# A nanobody against a Neisseriaceae single-stranded DNA-binding protein

The target is a single-stranded DNA-binding protein from Neisseriaceae.

Target sequence: MSVQLSVRGNLGAEFNLRPVASPKNDEASIVLNFSVASPNFKRNAEGKSEVVSTEWISCEYWNRDAAHLHKILQVGMPVFVTGEERYETYTNRDGIEVRVRKLRVQDVFIVPTERVEAIKLRPKREQSQDNNHVEDADDDIPM

Starting nanobody, numbered sequentially rather than by an antibody scheme: EVQLVESGGGLVQAGGSLRLSCVASGIDLDDRLLAWYRQPPGNERDWVATIFDDQLWYADSVKGRFTVSRDNAKNTLYLQMNSLEPEDTATYYCWDNEENIWGQGTLVTVSS

Modelled complex:
Amino acid sequence: MSVQLSVRGNLGAEFNLRPVASPKNDEASIVLNFSVASPNFKRNAEGKSEVVSTEWISCEYWNRDAAHLHKILQVGMPVFVTGEERYETYTNRDGIEVRVRKLRVQDVFIVPTERVEAIKLRPKREQSQDNNHVEDADDDIPM
Amino acid sequence: EVQLVESGGGLVQAGGSLRLSCVASGIDLDDRLLAWYRQPPGNERDWVATIFDDQLWYADSVKGRFTVSRDNAKNTLYLQMNSLEPEDTATYYCWDNEENIWGQGTLVTVSS
């Protein structure tokens, strides 16, 4: 059973890659960690939107293209993120067990604002009888 | 065709050193996420070290003894292994994240 979340906000400064200690052959061996700052708004007396609180959502992106996303995403970028809610438990320095909410990301959507001047796409690979349009579809393990 | 070829494995006594090489063809190793893994006899493949840009990560079991590096001019990934222990005995593989391709492996045997 899983809880699905959708989070709209801005990419936070905690934006890094970490290795997976025991990756399986068909899974990513690197994880992109990031946070999303999701502000809550209310209208003030003048009719203007005012931030009253900010939810910080810890996100983990486990897909193989994590390193690619790390290259193209920028801290502060407006995003819409979807995924499965997970909880992790650790013991803090006081010996107390703490539960931390994580979002196991399924999709990251970039919101292209007027500040986006151009989008450059990598050229399509030459199509052949061996059509390999998924990066992890080439599971030809050497040994 | 993208290929990774490991070399430099062999028999070494405990406390010794070896340097493994992984030569790439069909890709340019610059600006890629690359890793070393090892498979001890009869066991699953274990992560050893990762390099991406100027970031280096090591498994706890090898931290301080192993150093991963890259020579872009030679298109080669290295693993310098010092203070080797019998538990380091394994077939060592290099791996490229973007293409998800492995080398054939090079066997390292550490005798006590």

All structures and all changes in binding described here come from computation, not experiment.

## CDR1 and CDR3 around target I30 and R64

The first variant, L33K in the binder's CDR1, is predicted to weaken binding. In the parent sequence, L33 rests against I30 and A67 of the target, whereas the lysine variant cannot be placed on the target with confidence. Neither of these nonpolar residues can compensate a charge, so the cost of burying one is a plausible explanation. Leucine stays.

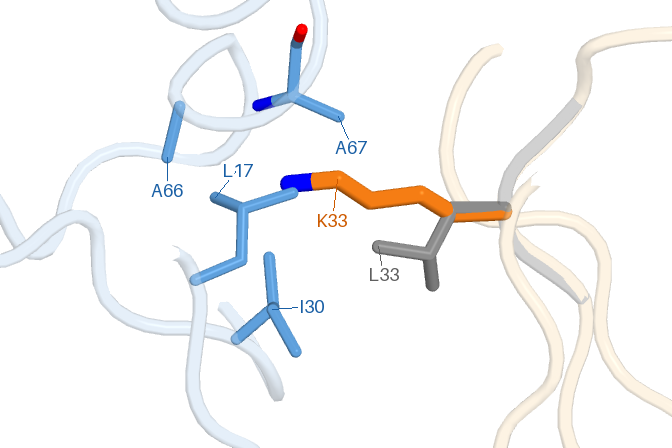
L33K, laid onto the parent's pose near target L17, I30, A66 and A67, with the old side chain in gray, the new one in orange and target residues in blue. The close-ups each come from a single predicted structure, whose polar contacts are dashed; a bond that most other predictions lack is treated as absent in the text.

N97E, in CDR3, gives a poorer predicted binder and is set aside. The asparagine forms a hydrogen bond to the backbone of target R64; with glutamate, no reliable complex emerges. Glutamate is longer, charged and unable to donate a hydrogen bond, and any of these differences could spoil a close approach to the target's main chain.

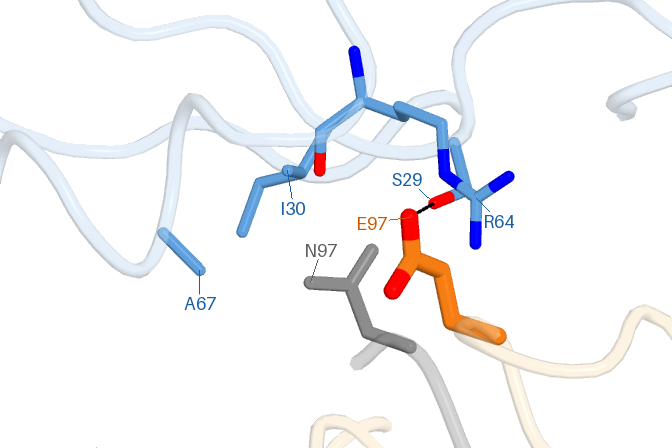
N97E with target S29, I30, R64 and A67.

The edit L33F is predicted to be deleterious. It leaves the binding geometry uncertain, so the fate of the contacts with target I30 and A67 cannot be followed. Phenylalanine is nonpolar like leucine, but larger and flat, which suggests that this patch selects for shape as well as hydrophobicity. The parent sequence is unchanged.

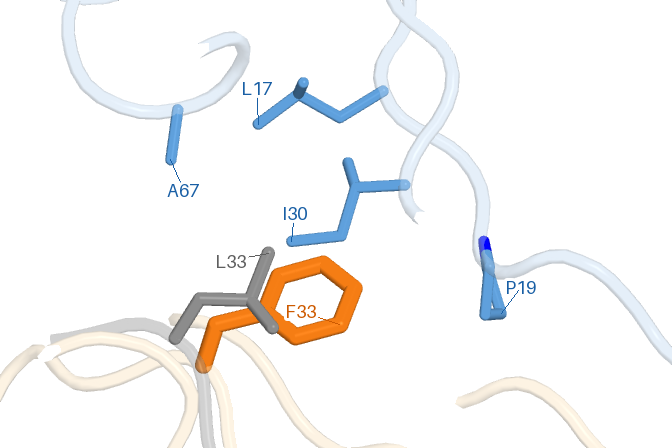
L33F with target L17, P19, I30 and A67.

Shortening an acidic CDR3 side chain with E99D is predicted to be neutral. Neither glutamate nor aspartate holds a steady contact with the target here, so there appears to be little to gain or lose. The edit is not adopted.

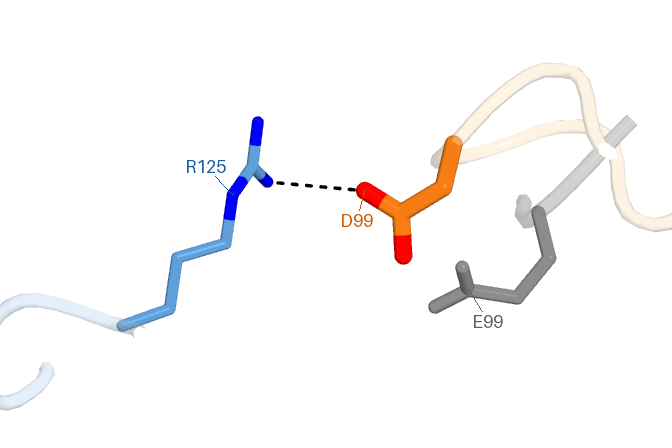
E99D with target R125.

N97Q is expected to weaken binding and is dropped. Glutamine retains the amide that asparagine offers to the backbone of target R64, yet the variant has no dependable modelled pose. Both glutamine and glutamate add a methylene group at binder position 97, so excess length is a simpler explanation for the two results than charge.

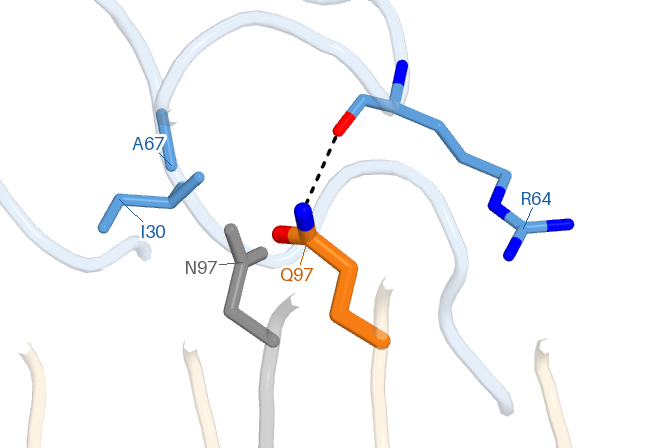
N97Q with target I30, R64 and A67.

## CDR2 near target H70 and K71

With F52Q, the nanobody becomes a poorer predicted binder. The ring of F52 lies against target L17 and K71, while the position of the glutamine variant is too uncertain to interpret. An aromatic face suits both a leucine and the hydrocarbon stem of a lysine, and a flexible polar amide probably covers them less well. F52 is retained.

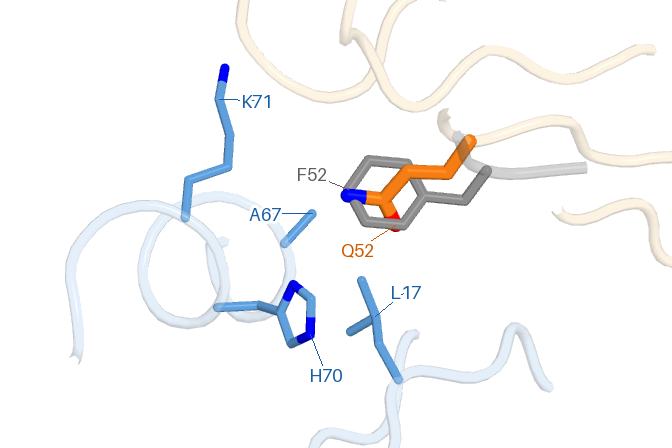
F52Q with target L17, A67, H70 and K71.

Q55N leaves predicted binding about the same. Q55 only grazes target H70, and the shorter asparagine has no lasting partner. The nanobody shifts and its W57 gains a contact with target I30, but the rearrangement brings no evident advantage, and the parent sequence stands.

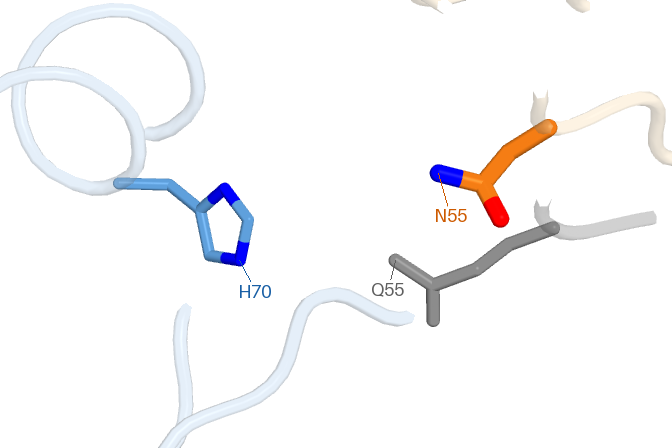
Q55N with target H70.

## CDR3 and target S29, H68 and R125

W95H is predicted to be beneficial. The tryptophan sits against S29 in a target loop, whereas the smaller histidine only brushes target S29 and R64. The pose shifts, however: binder N97 gains hydrogen bonds to both the backbone and the side chain of target S29, and binder D31 gains a salt bridge to target R122. Removing bulk seems to let neighbouring polar groups reach their partners. This variant becomes the parent sequence.

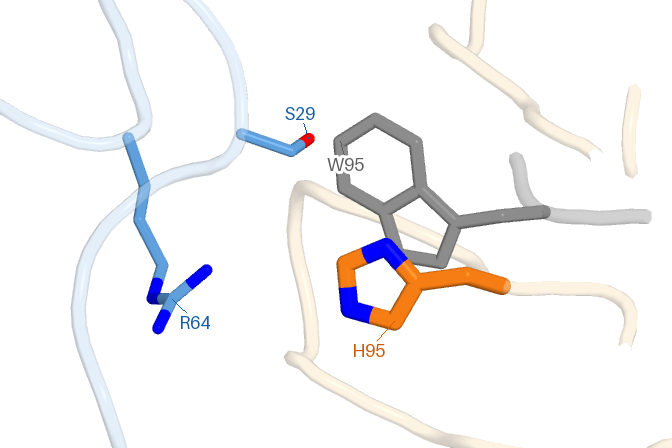
W95H with target S29 and R64.

On this background, E99Q has no appreciable effect on predicted binding and is not kept. The side chain lacks a persistent target contact before and after the edit, consistent with its charge mattering little in this pose.

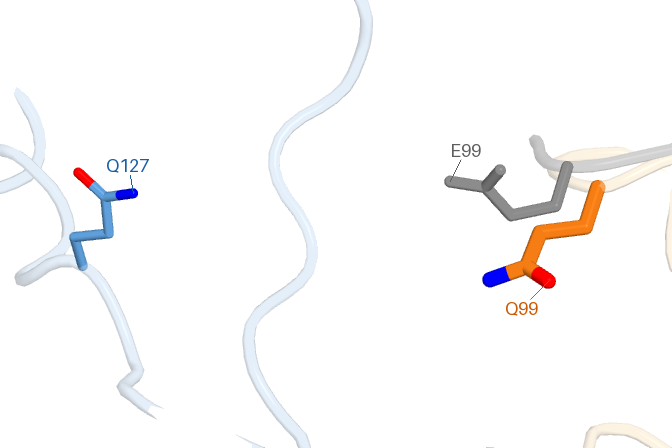
E99Q with target Q127.

The edit E98D is predicted to strengthen binding. Glutamate makes only marginal contact with target R64, but aspartate forms a hydrogen bond to target H68 and a salt bridge to target R125. Elsewhere, binder F52 exchanges target L17 for H68, binder N97 settles against target S29, and binder N100 gains a hydrogen bond to the backbone of target N25. Since the charge is unchanged, the benefit probably comes from where the shorter side chain holds its carboxylate. E98D joins W95H in the parent sequence.

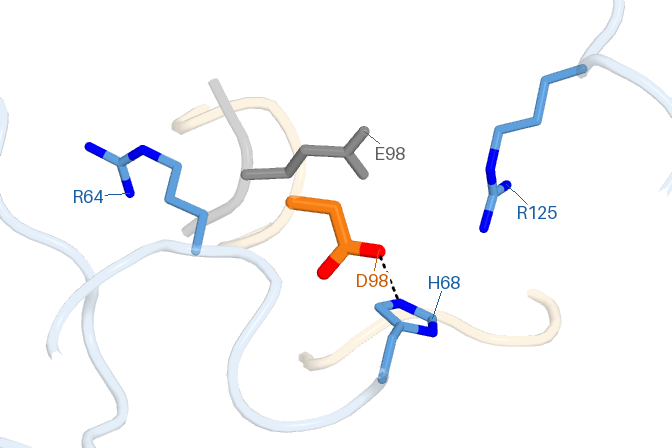
E98D with target R64, H68 and R125.

D98Y, at the same position, is predicted to be deleterious. Tyrosine gives up the bonds to target H68 and R125 and merely skims target R64 and D65. Binder F52 returns to target L17 at the expense of H68 and K71, and binder N97 loses its close fit against target S29, although binder L33 gains contact with target A67. A large neutral ring apparently cannot substitute for a well-placed short acid, and D98 is kept.

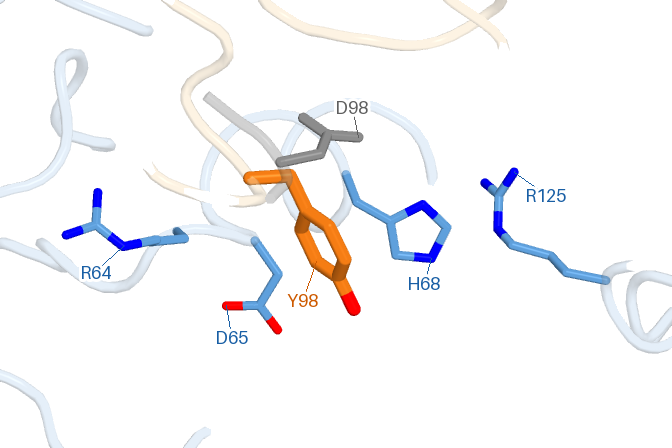
D98Y with target R64, D65, H68 and R125.

## CDR1 and CDR2 at target R125 and the A67–K71 helix

Reversing a CDR1 charge with R32D yields a better predicted binder. R32 places a positive charge close to target R125, and aspartate replaces that likely repulsion with a salt bridge. Target R125 also gains a backbone hydrogen bond with binder D28, along with close contact and a salt bridge with the previously unengaged binder E99. These gains appear to outweigh the loss of the salt bridge from binder D31 to target K71 and of the packing between binder N97 and target S29. R32D is carried forward.

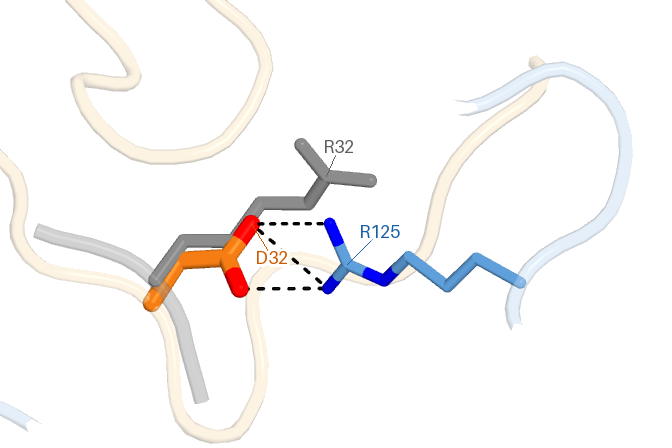
R32D with target R125.

In CDR2, F52N is predicted to weaken binding. The parent's phenylalanine now covers A67, H68 and K71 on a target helix, whereas asparagine makes only a glancing contact with target L17. Binder D28 and D32 lose their bonds to target R125, and binder N97 loses a hydrogen bond to target S29. These wider losses suggest that the ring helps position the other loops. The edit is discarded.

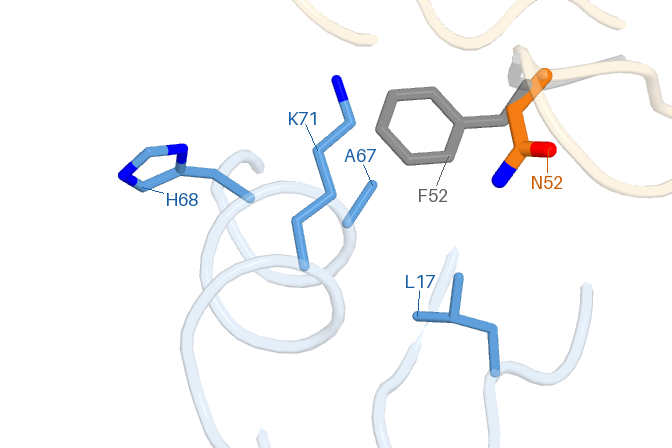
F52N with target L17, A67, H68 and K71.

The CDR1 edit D30Y is predicted to be neutral. Aspartate lies just within reach of target R125, and tyrosine extends to target R122, P123 and R125 without engaging any of them firmly. This position seems peripheral enough to tolerate a change in both size and charge. D30 remains in the parent sequence.

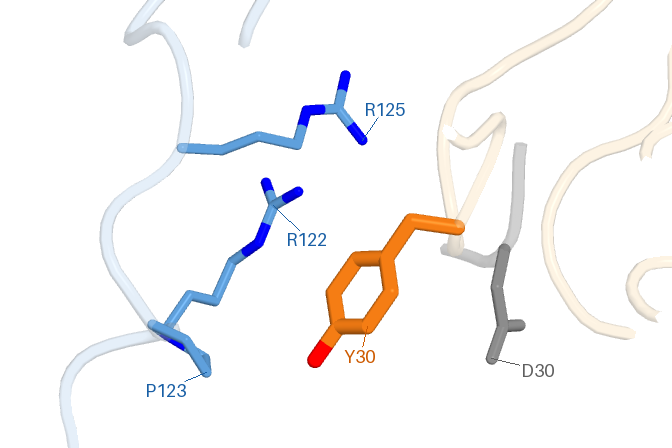
D30Y with target R122, P123 and R125.

Removing a side chain with F52G produces a poorer predicted binder. Glycine maintains none of the ring's contacts with target A67, H68 and K71. Binder D28 and D32 again release target R125, and binder D98 loses its hydrogen bond to target H68. Glycine adds no polar side chain, so the likeliest cause shared with F52Q and F52N is the missing nonpolar surface. Phenylalanine stays.

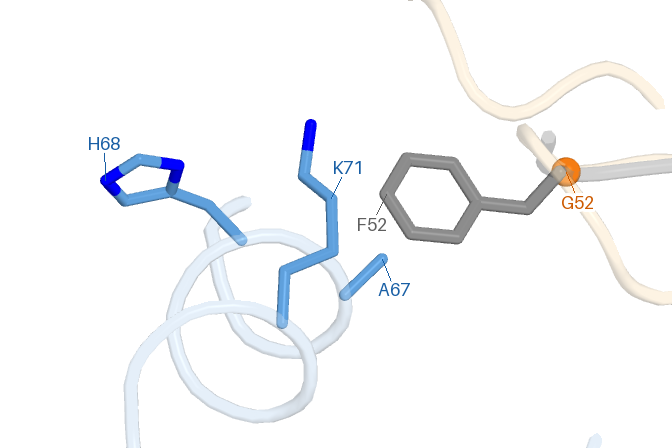
F52G with target A67, H68 and K71.

## The interface as a whole

The best design overall is R32D/W95H/E98D. It is a far better predicted binder than the starting nanobody, although its interface is modelled with only moderate confidence.

Final sequence: EVQLVESGGGLVQAGGSLRLSCVASGIDLDDDLLAWYRQPPGNERDWVATIFDDQLWYADSVKGRFTVSRDNAKNTLYLQMNSLEPEDTATYYCHDNDENIWGQGTLVTVSS

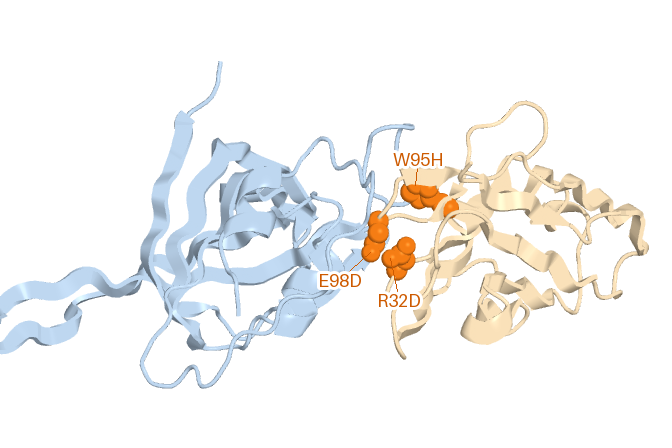
The whole final complex, with the target in pale blue, the binder in pale orange and the side chains of R32D/W95H/E98D as orange spheres.

The predictions favor a binder that keeps its nonpolar contacts: an aromatic ring at position 52 against target A67, H68 and K71, and leucine at 33 against target I30. Binder Y37, W47, W57 and W102 cover the target stretch from L17 to P23, and binder D53 pairs with target K71, although no variant tests these positions.

Around those contacts, the predictions favor compact polar side chains. In the final model, binder H95 forms a hydrogen bond to target S29, binder N97 to target S29 and R64, and binder D98 to target H68. Target R125 is best met by an acid at binder position 32, with binder E99 as a further partner. The neutral edits at 99 precede that contact, so their tolerance may not carry over, while binder positions 30 and 55 appear peripheral.

The changes to avoid in the binder, on these predictions, are a positive charge at 32, lysine or phenylalanine at 33, loss of the ring at 52, a return to tryptophan at 95, and longer or bulkier side chains at 97 and 98.